# Swapping residues in a nanobody against YdgT

The target was the transcription modulator YdgT from Pseudocitrobacter.

Target sequence: MTVLDYLLKFRKVSSLDNLEKLYDHLNYSLSDTHELINMYRAADHRRAELVSGGRLFDIGHVPKSVWHYVQ

Starting nanobody, numbered sequentially along the chain: QVQLVESGGGLVQAGGSLRLSCAASGSTISSRRVGWYRQAPGKQRDFLAVIEVDGKTKYADSVKGRFTISRDNAKNTAYLQMNSLKVEDTAVYYCAAFFPNPTYTVYWGQGTQVTVSS

Here is the predicted structure of the unmutated complex.
């Protein structure tokens, strides 16, 4: 699955708590390196969206100022 | 620029132990996901272990119970403790750190060779 495919899965949840539950499930169940890396990238993207009040950003287009709040 | 440098690899007999280090410079890794991977000749790079920002860990089934990932934030360094080594653990070992901003960059080390002999 691509980064976008995982992002679409994460966009089905709307809270950080539910995001972390879905992330933990995928992190437990995936073993392939390529899949895990794409999933991690998508999860980081979705965290940025949720901390921005749920705004949706295209992949690679999260504003730099938003990333300061994800730290 | 972030740089990761692995060390601690070498030749070891089966049943032995090694501790790998992944020293980071150019940015801190204390607030980052850090993982360990390995690649044997002609194979894909395999996931081994990851330590999350909050300290939670995950391991591949093939190394669970034998390998332990950790980090020392004061030294800006991650570790992989490898016990009960097997010949099939022979590979180049890589660390990776995940920096989400702005382009979800994964920084890789240059790798360190681990060779397990019988």

All structures and binding effects described here were predicted by a model, and none was measured in a lab.

## R32K

The first mutant shortened the binder's R32, a CDR1 residue that only grazed the target's Q71, to lysine. It was expected to be a stronger binder than the start and became the running best. K32 made no lasting contact with the target, so the contacts did not explain the gain.

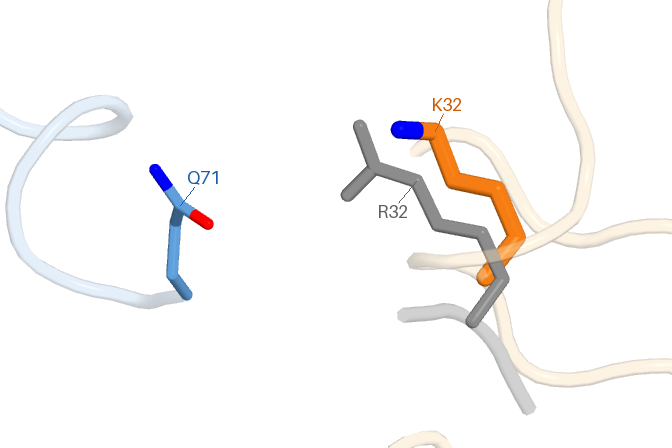
R32K near the target's Q71, with the old side chain in gray, the new one in orange and the target in blue. Each close-up shows one of several predicted models, with close polar atoms joined by dashes; the description keeps to bonds found in a majority of the models.

## Y104T

In CDR3, Y104 lay against the target's R41, H45, I59 and W67, with a hydrogen bond to H45 and a backbone hydrogen bond to R41. With threonine there, the nanobody was expected to be a weaker binder, so tyrosine stayed.

T104 touched only R41. The binder also shifted, and its F47 lost a backbone hydrogen bond to the target's T33. Threonine probably gave up too much of the ring's contact without replacing it locally.

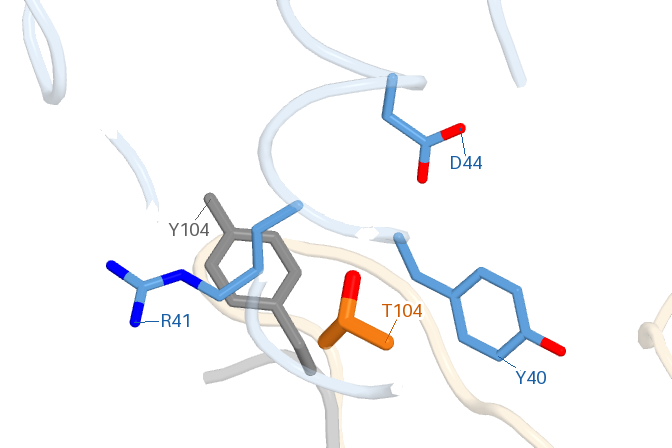
Y104T with target residues Y40, R41 and D44, the old binder overlaid on the new pose.

## Y104H

Histidine put a smaller ring in place of the same tyrosine, beside the target's R41, H45, I59 and W67. This mutant was expected to bind about as well as the running best and was not kept. H104 no longer reached I59 but preserved the other contacts, hydrogen bonds included, which may be why it could stand in.

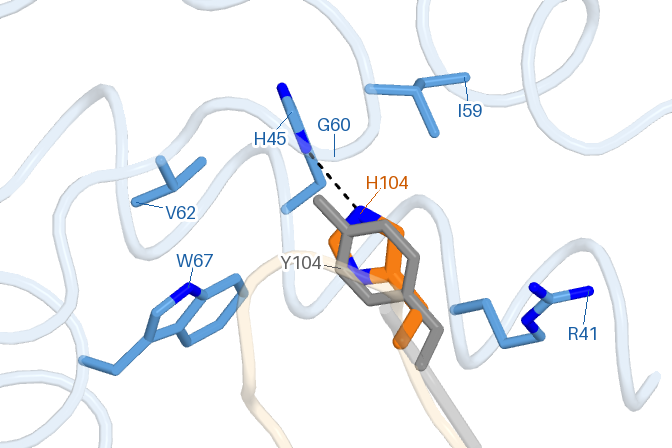
Y104H among target residues R41, H45, I59 and W67.

## R33V

The CDR1 residue R33 formed a salt bridge with the target's D44, hydrogen-bonded to Y23 and rested on Y40, though it also sat near the positive R47. Swapping it for valine gave what was expected to be a much weaker binder, and the swap was dropped.

The model could not place this mutant reliably. A short hydrocarbon side chain can form neither a salt bridge nor a hydrogen bond, which was the likely problem.

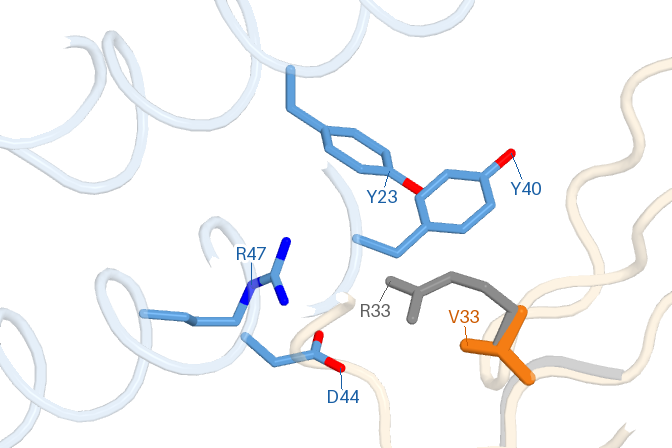
R33V superimposed on the earlier pose, with target residues Y23, Y40, D44 and R47.

## K58R

Arginine next replaced the framework residue K58, which hydrogen-bonded to the target's backbone at N27 and L30 and leaned on N27 and L36. Predicted binding was essentially unchanged, and lysine remained. R58 made the same hydrogen bonds while losing touch with L36, suggesting that either long, positive donor suited this stretch of backbone.

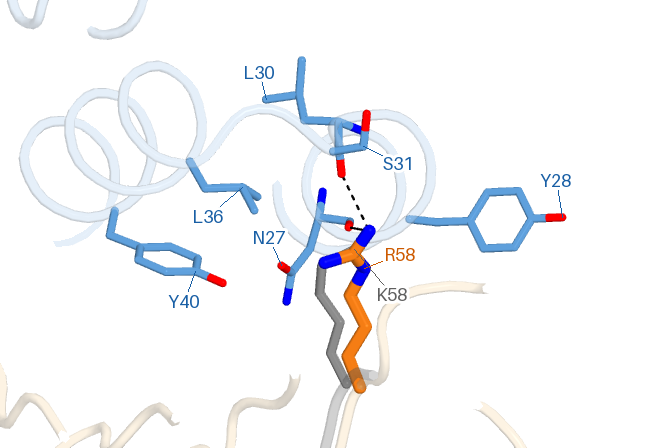
K58R beside target residues N27, L30 and L36.

## P100R

P100 in CDR3 sat against the target's D44 and W67 before it was changed to arginine. The result was expected to be a stronger binder and took over as the running best, now R32K+P100R.

R100 kept those neighbors and added a salt bridge to D44, contact with V70, a backbone hydrogen bond to W67 and hydrogen bonds to the backbone of V70 and Q71. Its reach and charge apparently outweighed both the target's nearby R47 and losses elsewhere, including the bond from the binder's R33 to Y23.

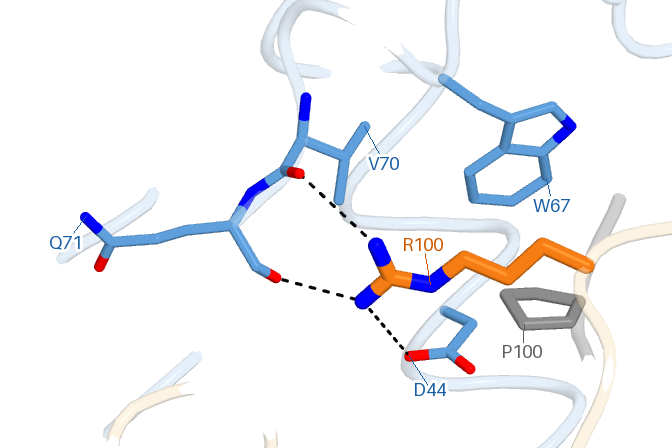
P100R with target residues D44, W67, V70 and Q71.

## V53P

In CDR2, V53 touched the target's last residue, Q71. A proline there was expected to make the binder neither stronger nor weaker, and it was not adopted. P53 had no stable partner, and the binder's R100 lost its bond to the target's V70 backbone. Neither lost contact seemed essential.

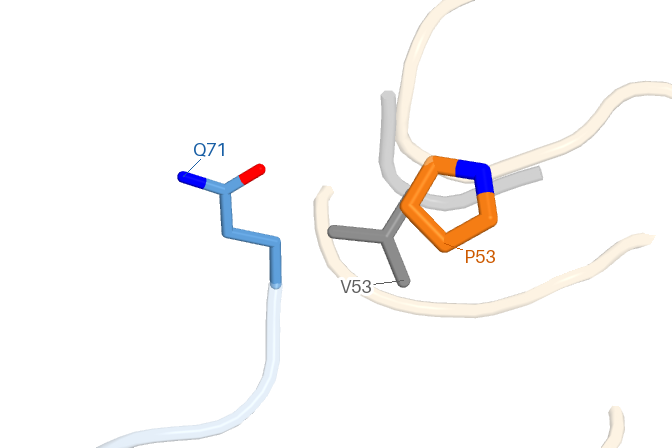
V53P next to the target's Q71.

## P102V

Valine was then tried at P102, a CDR3 residue resting on the target's G60. The prediction was a much weaker binder, so the running best kept its proline.

V102 still touched G60, and the loss of contact between the binder's V50 and the target's Y40 hardly explained so large a drop. Proline restricts the backbone and may have held the loop in a useful shape.

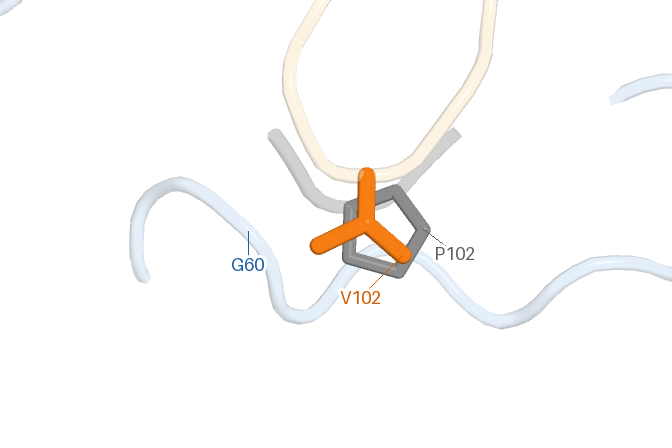
P102V beside the target's G60.

## Y104V

In the running best, Y104 still contacted the target's R41, H45 and W67. Its valine mutant was expected to be a comparable binder and was not carried forward.

V104 let go of H45 but touched R41, D44 and W67 and retained the backbone hydrogen bond to R41. A ring was evidently not required. Valine held more contact than the similarly sized threonine had, although the arrival of R100 in between blurred that comparison.

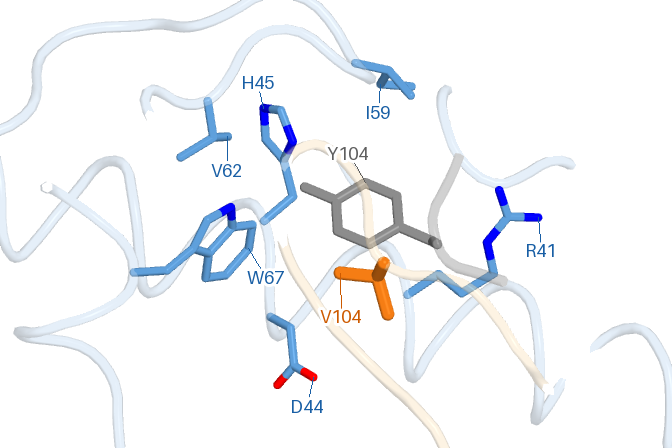
Y104V among target residues R41, D44, H45 and W67.

## Y104W

Another swap exchanged Y104, with its hydrogen bonds to the target's R41 and H45 and its contact with W67, for tryptophan. This mutant was expected to be a much stronger binder, making R32K+P100R+Y104W the running best.

W104 settled against the target's I37, Y40, R41 and D44 and hydrogen-bonded to D44. The binder also regained hydrogen bonds from R33 to the target's Y23 and from E52 to its N27. The broad indole ring probably suited this helix face because it could cover successive turns while offering an NH to the aspartate.

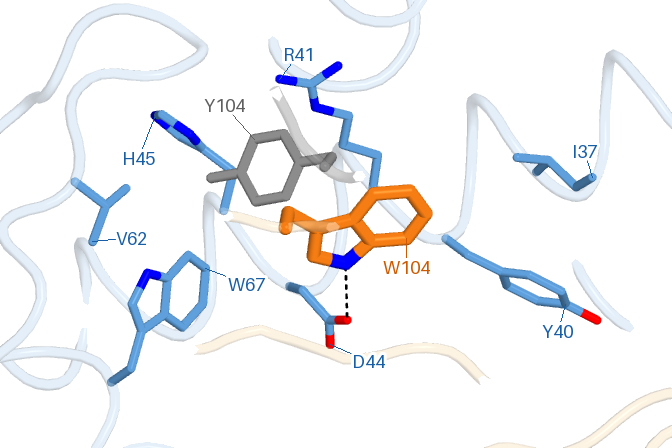
Y104W with target residues I37, Y40, R41, D44, H45 and W67.

## F98L

F98 in CDR3 pressed against I37 and Y40 on that same target helix. With leucine in its place, a much weaker binder was expected, and the swap was discarded.

L98 touched L36 and I37 but not Y40. The nanobody moved, and its R33 lost both the salt bridge to the target's D44 and the bond to Y23. The phenyl ring's contact with Y40 had probably helped set the binder's orientation.

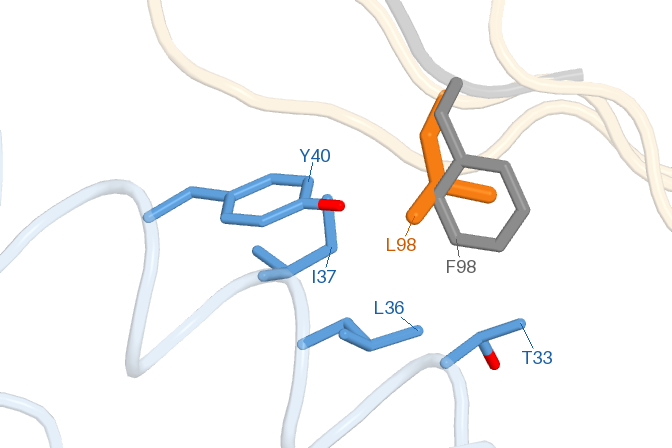
F98L with target residues T33, L36, I37 and Y40, the old binder overlaid on the new pose.

## R33P

Proline replaced the binder's R33, which was engaging the target's Y23, Y40 and D44. The mutant was expected to be a far weaker binder, leaving the running best unchanged.

P33 merely brushed Y40, and in the altered pose the framework residues R45 and F47 lost their backbone hydrogen bonds to the target's T33. As with valine, removing arginine's long polar reach seemed to remove an anchor.

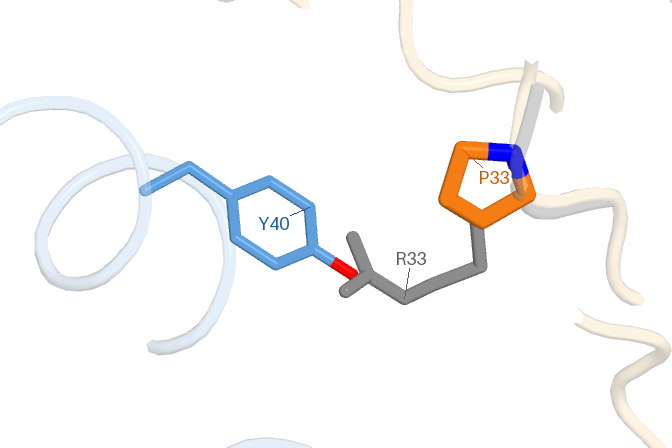
P33 from the R33P swap near the target's Y40, with the old binder overlaid on the new pose.

## P102D

By now the binder's P102 lay against the target's K64. Aspartate at this position was expected to give a much weaker binder and was not retained.

D102 formed no persistent contact, even with that lysine, and the binder's R100 and N101 lost hydrogen bonds to the target's W67 and H68, respectively. Together with the valine result, this suggested that proline mattered mainly for loop shape.

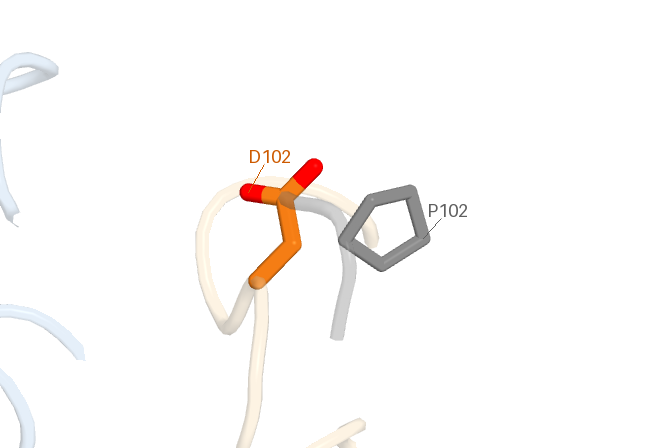
P102D with the old binder overlaid on the new pose and no target residues drawn.

## N101D

The neighboring CDR3 residue, N101, touched the target's W67 and hydrogen-bonded to H68. Changing it to aspartate produced what was expected to be a far weaker binder, so asparagine stayed.

D101 only skimmed W67 and no longer bonded to H68, while the binder's R100 lost its backbone hydrogen bond to W67. The two side chains are nearly the same shape, which pointed to the added charge or the missing amide donor.

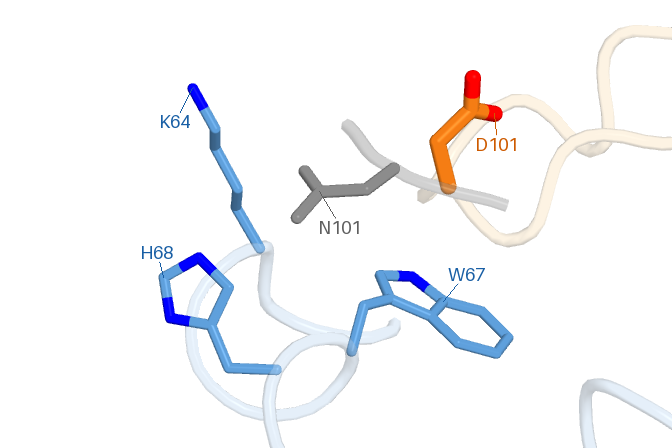
N101D with target residues K64, W67 and H68.

## V106F

V106, late in CDR3, made only glancing contact with the target's I37 and was swapped for phenylalanine. A much weaker binder was expected, and valine was kept. No dependable pose emerged, so the cause was uncertain, but the bulky ring may have crowded the binder's F98, W104 and W108, already gathered around I37.

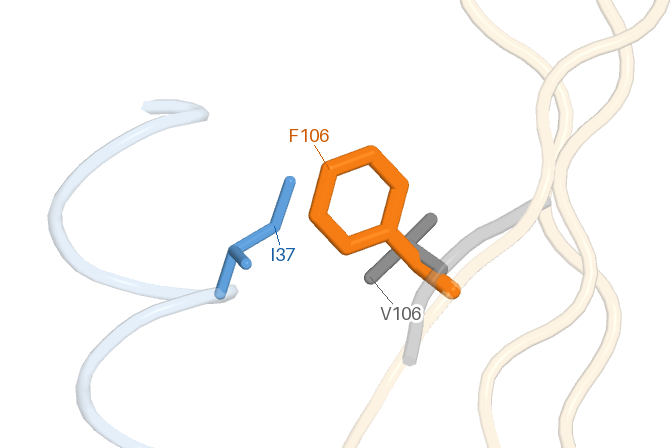
V106F superimposed on the earlier pose, with the target's I37.

## R33D

Aspartate reversed the charge of the binder's R33, which bonded to the target's Y23 and D44, lay on Y40 and sat close to R47. This mutant was expected to be a much weaker binder and was set aside.

Its position on the target could not be predicted with confidence. Any attraction to R47 presumably failed to make up for losing arginine's contacts and bringing a negative charge toward D44.

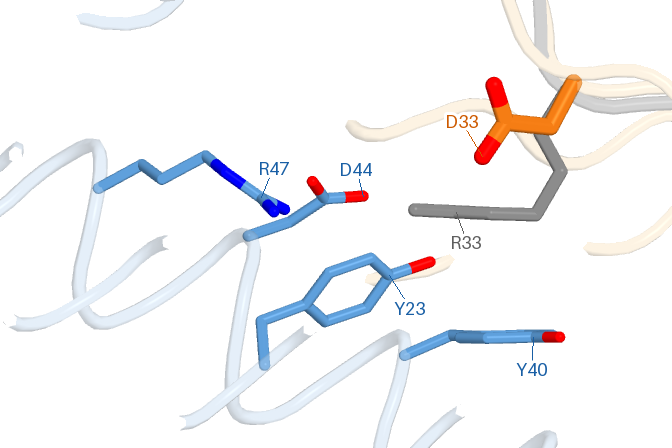
R33D superimposed on the earlier pose, with target residues Y23, Y40, D44 and R47.

## The final design

The best design overall was R32K+P100R+Y104W. It was expected to be a much stronger binder than the start, and its interface was predicted with confidence.

Final sequence: QVQLVESGGGLVQAGGSLRLSCAASGSTISSKRVGWYRQAPGKQRDFLAVIEVDGKTKYADSVKGRFTISRDNAKNTAYLQMNSLKVEDTAVYYCAAFFRNPTWTVYWGQGTQVTVSS

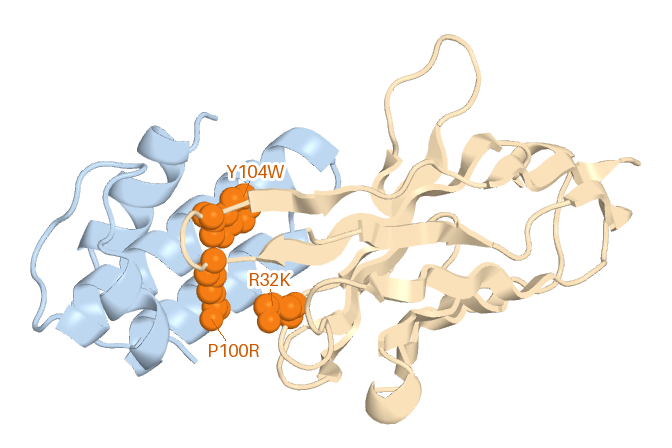
The final complex, with the target in pale blue, the binder in pale orange and the swapped side chains as orange spheres.

## What YdgT wanted from a binder

The predictions favored arginines at binder positions 33 and 100, both paired with the target's D44, and aromatic rings at 98 and 104 against the helix bearing I37 and Y40. Phenylalanine outperformed leucine at 98, and tryptophan was the best residue tried at 104. Within CDR3, they also favored a neutral amide at 101 and proline at 102. Lysine was preferred to arginine at 32 for no visible reason, while either served at 58. The binder's Y37, R45, F47, E52 and W108 contributed contacts too, but were never varied.

The swaps to avoid, by these predictions, were short side chains at 33, aspartate at 101 or 102, valine at 102, threonine at 104 and a bulky ring at 106.